# Fitting a minibinder to a VOC domain-containing protein

The covered surface of this VOC domain-containing protein was a patch of strands and loops where aromatic and other nonpolar side chains lay among aspartates. The binder was an 82-residue miniprotein.

Target sequence: MHVPEGFGVVTPYIFADGAEKYVRFLEAAFDAREIGRSMAPNGRIANCQLQFSVTTIMISEASEQFPATRAAHYLYVADADAAMAKAVQAGAEKIMDVGDMPYGDRQGGVRDPAGNIWWVSQRLTDEPYF

Starting binder: MQLIYQVSSEDGKAYHIYEEDGFFFLQQARYNPESGEYEPASEVLFQLPYQPEKRLERKLRRHARYQTKKTGFKVELKKFER

In silico complex, binder last:
């Protein structure tokens, strides 16, 4: 089995209304880095790959057949306070203040301009959740 | 949904833990000096990883002690009767 370097066996695939703007938001909010793209003949993004540290997600322009995704993501970060501030500054709406949780995470939450939720979490321990 | 625990800090920050059908949910709360009560600080009810209530309570007591040491504010666990 071959999985490209930097991808997971399960790789998120997001459809976004205004995918170009959404890619730029993700880069500003979460330090995602675009590693490549293909374009449809109509100038819309057919597939854009964004790397979040060591993992990658895919983004395509939404359509009538594949409407905009509504999902929640659990995003691990080195510094939850800094990452939350950066996401809000980039245009996300805070929906949960950063706080230390009893399961060992310092976690907050945002809703992004596309309506997707990001739980922004700094893991404080190397212990499993269960 | 039934309120089971409150973890509160002297600075007015808190969270409530609710139970429904054996699952536990966390909601951030904050003390309102005008009402004298803790009120939701978020609309989010975050479902906690499942564990028996006894184990959850032990984790909450440890968490409260740790947060007291870390922050210098007294952090208390309150258990509500069912």
């Amino acid at each position: 089995m071959h999985v490209p370097e930097g991808f997971g066996v399960v790789t998120p695939y997001i459809f976004a209304d205004g995918a170009e703007k959404y890619v730029r938001f993700l880069e500003a909010a979460f330090d995602a880095r675009e590693i490549g793209r293909s374009m449809a003949p109509n100038g819309r993004i057919a597939n854009c790959q964004l790397q979040f540290s060591v993992t990658t997600i895919m983004i395509s322009e939404a359509s009538e057949q594949f409407p905009a995704t509504r999902a929640a993501h659990y995003l691990y970060v080195a510094d939850a306070d800094a990452a939350m501030a950066k996401a809000v500054q980039a245009g996300a709406e805070k929906i949960m203040d950063v706080g230390d949780m009893p399961y060992g995470d310092r976690q907050g939450g945002v809703r992004d301009p596309a309506g997707n939720i990001w739980w922004v979490s700094q893991r404080l321990t190397d212990e499993p959740y269960f | 949904m039934q309120l089971i625990y409150q973890v509160s800090s002297e600075d007015g920050k808190a969270y409530h833990i609710y139970e429904e059908d054996g699952f536990f949910f966390l909601q951030q709360a904050r003390y309102n000096p005008e009402s004298g009560e803790y009120e939701p600080a978020s609309e989010v009810l975050f479902q906690l990883p499942y564990q028996p209530e006894k184990r959850l309570e032990r984790k909450l007591r440890r968490h409260a002690r740790y947060q007291t040491k870390k922050t210098g504010f007294k952090v208390e666990l309150k258990k509500f009767e069912r």

All structures and binding changes here came from computational prediction, with nothing measured. Each step made substitutions in the incumbent, the best binder so far.

## The strand and helix over the target's D100 to P102

Step 1 made L to T at position 26 and V to I at position 44, which was predicted to harm binding. The binder's L26, on its third strand, had rested on the target's M101 and P102, and its loop residue V44 on the target's I95 and W119. The variant had no reliable pose, leaving the cause unclear.

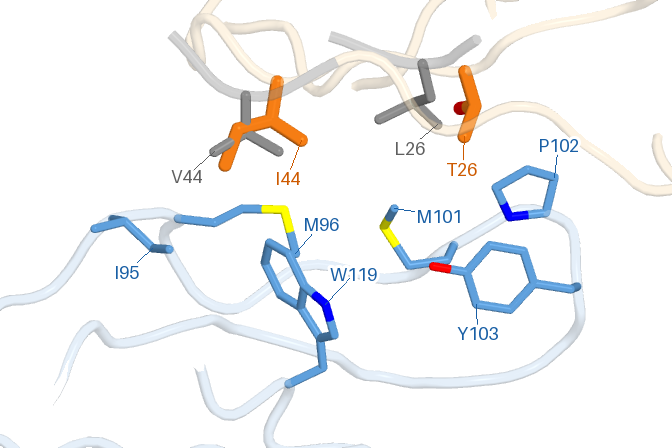
L26T and V44I near the target's I95, M101, P102 and W119, with old side chains gray, new ones orange and target residues blue. The close-ups each come from a single predicted structure, whose polar contacts are dashed; a bond that most other predictions lack is treated as absent in the text.

With L to M at position 26 and S to M at position 42, step 2 was expected to bind as before. M26 kept the target's M101 but lost P102. Loop position 42 traded a hydrogen bond to the target's I95 backbone for packing against I95 and D97, so gains and losses may have cancelled.

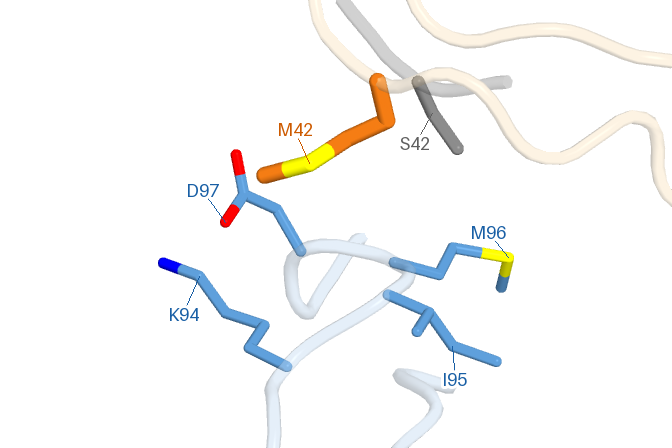
S42M beside the target's K94, I95, M96 and D97.

Step 3, L to M at position 60 and Q to L at position 67, bound comparably to the incumbent in the prediction. Both sat on the binder's helix. M60 still covered the target's P102, while L67 gave up a hydrogen bond to its D100. The binder's H63 gained one to the target's M101 backbone, perhaps compensating.

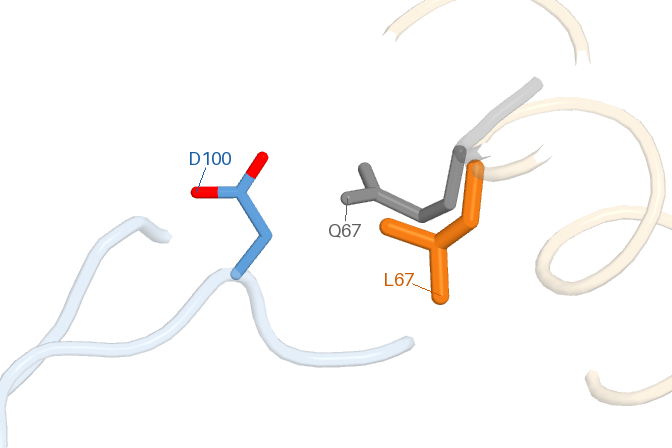
Q67L beside the target's D100.

Step 4 combined L to T at position 48, L to R at position 60 and K to E at position 70, a set predicted to be harmful. No trustworthy pose emerged. The leucines had covered the target's Y103 and P102, and K70 had formed a salt bridge with its D100, which glutamate would likely repel.

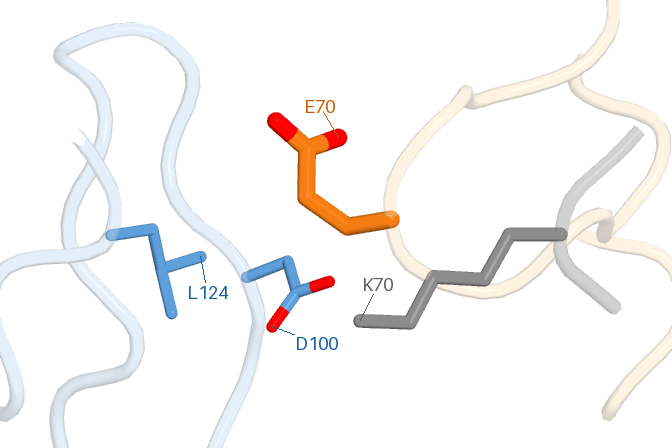
K70E near the target's D100 and L124, with the variant laid onto the earlier design's pose.

Step 5 made L to K at position 26, Q to K at position 67 and K to Y at position 70, and modelled binding loosened. The pose was uncertain. Plausibly, a charge sat poorly against the target's nonpolar M101 and P102, or its D100 missed the original partners.

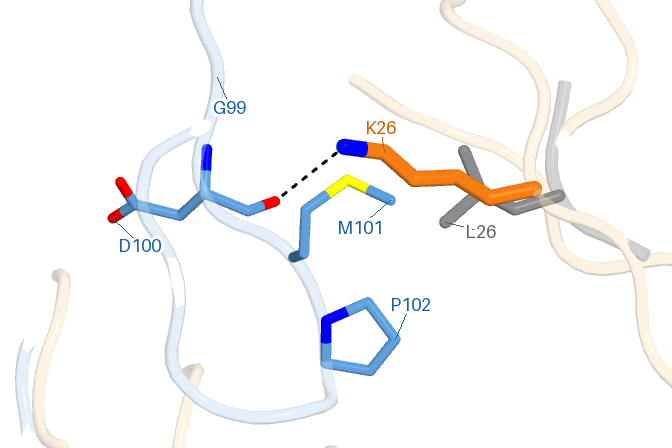
L26K near the target's G99, D100, M101 and P102.

## The loop over the target's Y103 and W119

Computationally, step 6, with L to T at position 26 and F to L at position 46, compared unfavorably with the incumbent and had no dependable pose. The binder's F46 had lain against the target's Y103, Q107 and W119, an aromatic-rich site that leucine might fill less well. However, T26 had also appeared in an earlier setback.

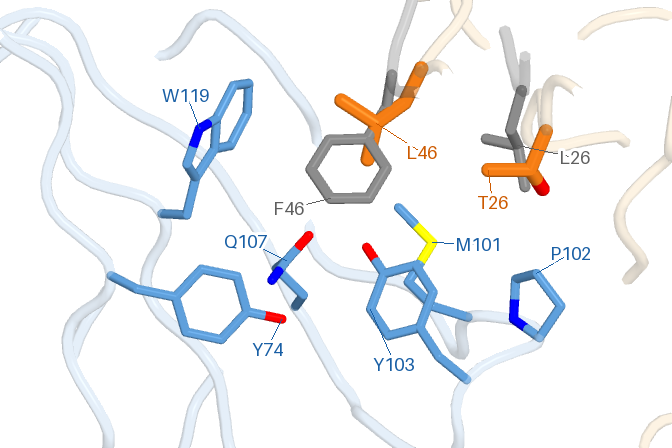
F46L and L26T near the target's Y74, M101, P102, Y103, Q107 and W119.

Step 7 brought V to I at position 44, F to Y at position 46 and L to R at position 60, and was predicted to hurt binding. Its placement was unresolved. The added bulk might have crowded the target's W119, or arginine might have suited its P102 poorly.

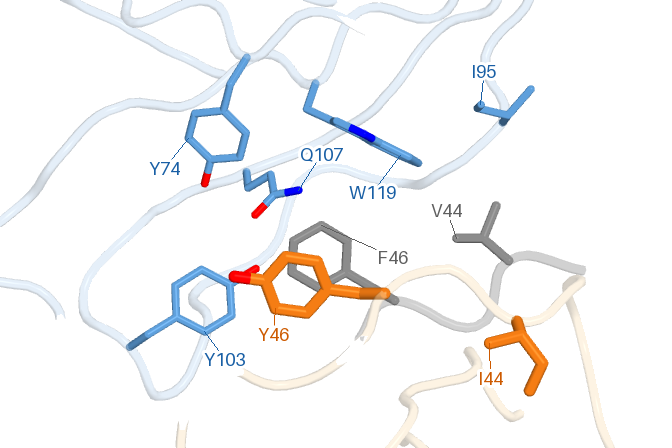
F46Y and V44I near the target's Y74, I95, Y103, Q107 and W119, with the variant laid onto the earlier design's pose.

After F to I at position 46, L to E at position 60 and K to Y at position 70, step 8 was expected to bind more loosely. An aromatic ring, a nonpolar contact and a salt bridge partner went together, and without a credible pose none could be singled out.

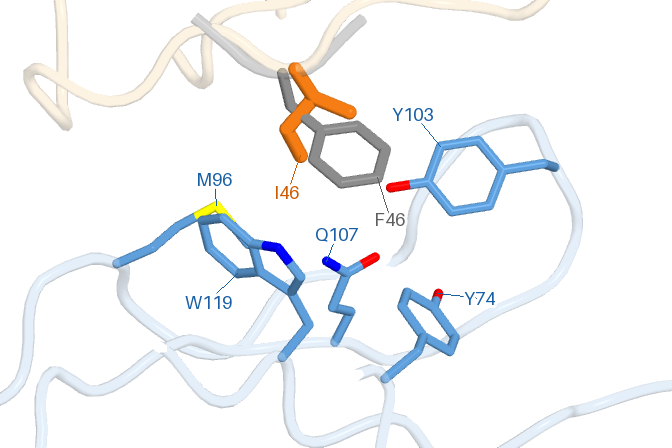
F46I near the target's Y74, M96, Y103, Q107 and W119.

## Around the target's M101 and P102

Step 9 made Y to L at position 15, S to N at position 42 and H to F at position 63, and compared favorably in the prediction, becoming the incumbent. On the helix, F63 covered the target's D100, M101 and P102 as histidine had, and its less polar ring may have suited them better. Strand residue L15 only grazed the target's P102, and N42 lost serine's hydrogen bond. Meanwhile the binder's Q28 and V44 gained packing on the target's M101 and M96, respectively.

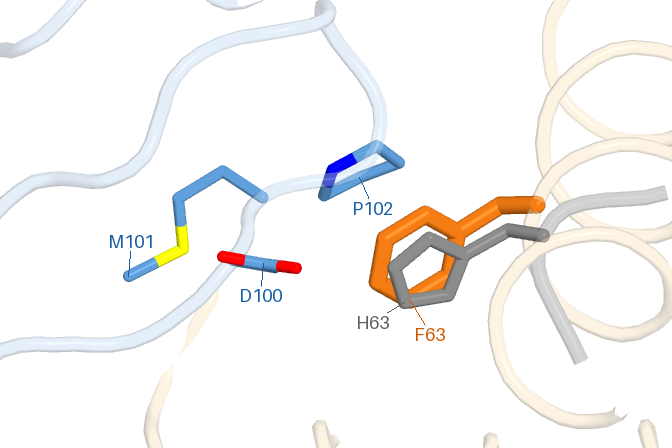
H63F against the target's D100, M101 and P102.

Step 10, L to K at position 26, N to R at position 42 and L to W at position 48, was predicted to be very harmful. No reliable pose remained. Lysine again replaced a nonpolar contact with the target's M101 and P102, and tryptophan may have been too large beside its Y103.

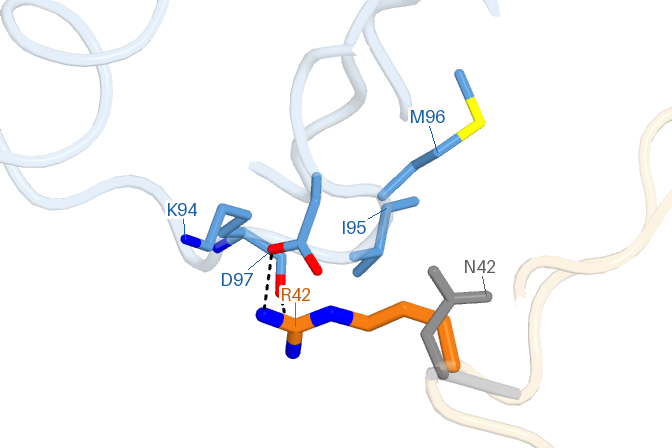
N42R near the target's K94, I95, M96 and D97.

With Y to N at position 50, F to W at position 63 and Q to L at position 67, step 11 bound more loosely in the model, its pose uncertain. L67 had been tolerated earlier, so suspicion fell on the larger ring at 63 or the lost ring at 50, which had brushed the target's F130.

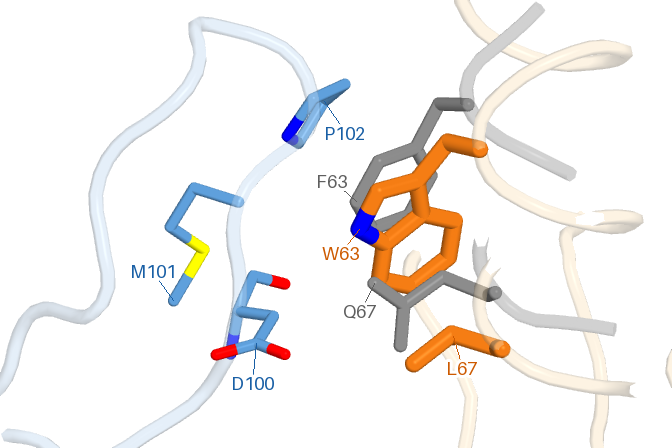
F63W and Q67L near the target's D100, M101 and P102.

Step 12 made L to I at position 26, Q to P at position 47 and Y to F at position 50. Its computed binding far surpassed the incumbent's, and all three were kept. I26 held the target's P102 but released M101, and neither P47 nor F50 made steady contact. The contacts did not explain the gain, though proline might have stiffened the binding loop.

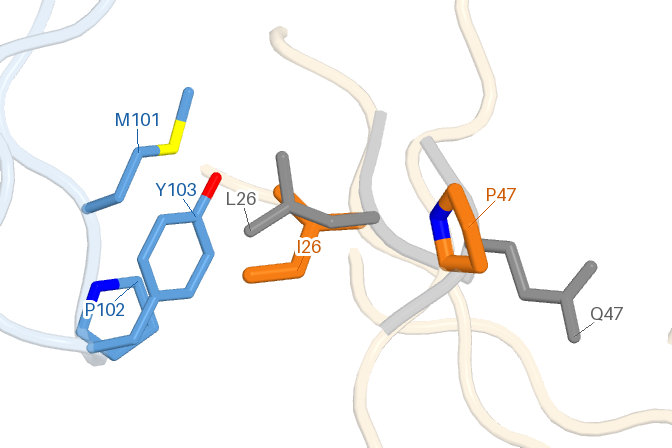
L26I and Q47P near the target's M101, P102 and Y103.

## The target's aspartates and the interface rim

Step 13 combined Q to F at position 28, F to Y at position 46 and K to N at position 70, and was predicted to damage binding badly. Strand residue F28 spread over the target's M96, D97, G99 and M101, and Y46 gained a hydrogen bond to its Q107. But Q28's hydrogen bond to the target's D97 backbone and K70's salt bridge with its D100 disappeared, suggesting that extra packing could not replace these polar links.

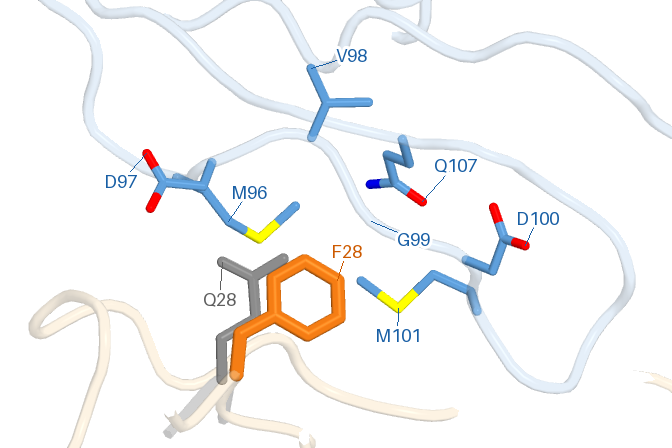
Q28F near the target's M96, D97, G99 and M101.

With P to S at position 52 and Y to T at position 66, step 14 was expected to bind more tightly and took over as incumbent. Neither new residue steadily touched the target, whose D100 the helix residue Y66 had only skimmed. The binder's P49 and F50 now packed against the target's Y103, so the loop may have settled closer.

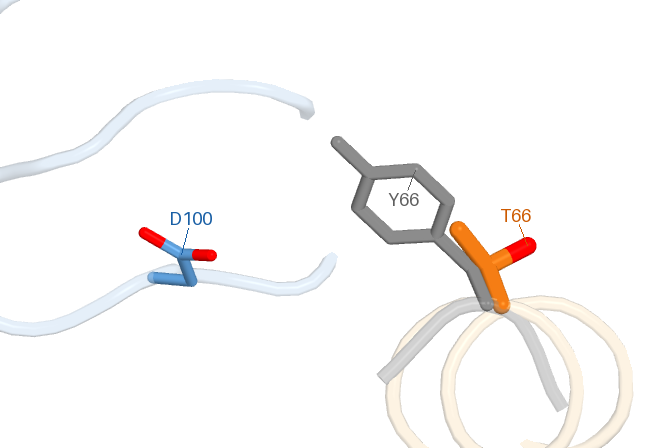
Y66T near the target's D100.

Step 15, A to V at position 41 and K to E at position 54, bound much like the incumbent computationally. Loop residue V41 just reached the target's D97, while the binder's R30 lost a salt bridge to that aspartate. E54, on the helix, made no lasting contact.

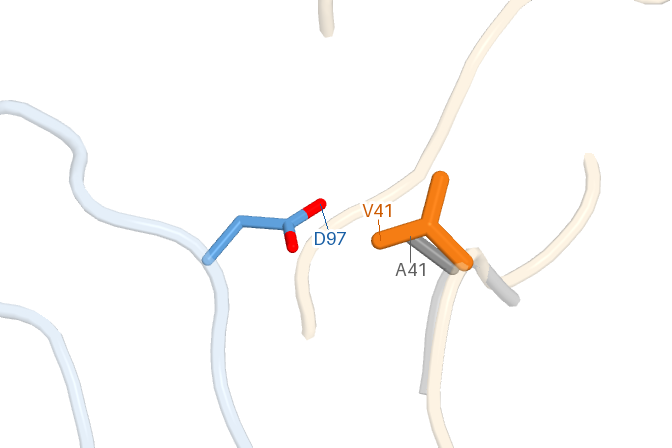
A41V near the target's D97.

Step 16 paired F to L at position 25 with K to E at position 54, was predicted to benefit binding, and was carried forward. Neither position held steady contact with the target, before or after. E54 had also been in the neutral pair, hinting at an indirect effect of strand residue L25 that the contacts left unexplained.

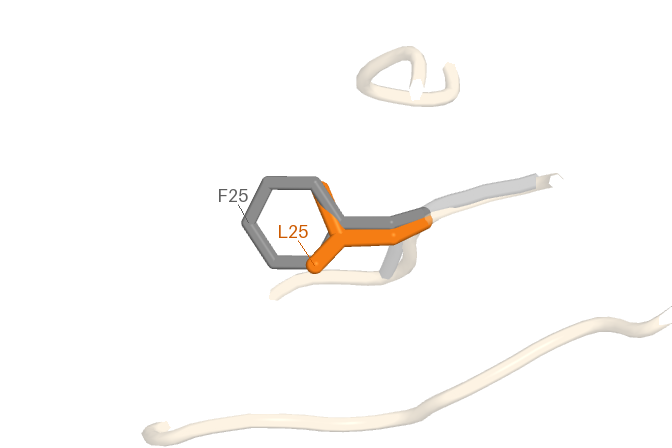
F25L, with no target residue close enough to draw.

## The target's W119 and P102

After V to I at position 44 and L to F at position 60, step 17 was expected to bind far more loosely. I44 still met the target's I95, M96 and W119, and F60 still met its P102. Unchanged partners offered no explanation, though both side chains were larger and may have fitted poorly.

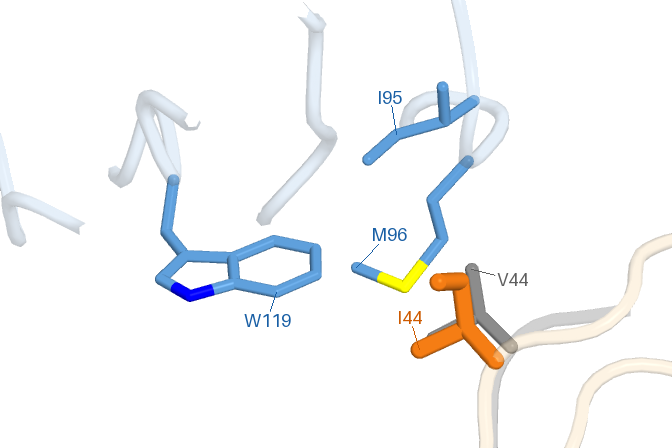
V44I against the target's I95, M96 and W119.

## The whole interface

The best design came from step 16 and carried the substitutions of steps 9, 12, 14 and 16. Its predicted binding far exceeded the starting binder's, with a confidently modelled interface.

Final binder: MQLIYQVSSEDGKALHIYEEDGFFLIQQARYNPESGEYEPANEVLFPLPFQSEERLERKLRRFARTQTKKTGFKVELKKFER

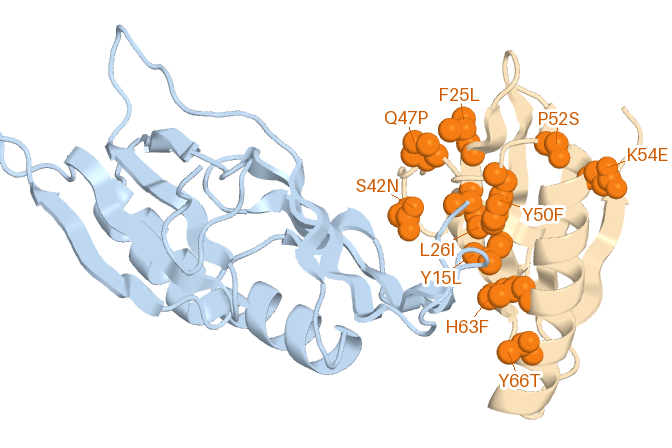
The final complex, with the target pale blue, the binder pale orange and side chains that differ from the start as orange spheres.

The predictions favored nonpolar cover for the target's M101 and P102: isoleucine at binder position 26, leucine or methionine at 60, and phenylalanine at 63. In the binder's loop, they favored V44 against the target's I95, M96 and W119, F46 against its Y103 and W119, and L48, P49 and F50 around its Y103. The favored polar anchors were the binder's Q28, bonded to the target's D97 backbone, and K70, paired with its D100.

Designs fared worse in prediction with threonine or lysine at binder position 26, charge at 60, extra bulk at 44, 48, 60 or 63, or any tested replacement of Q28, F46 or K70. Because substitutions always came in groups, these preferences remained inferences.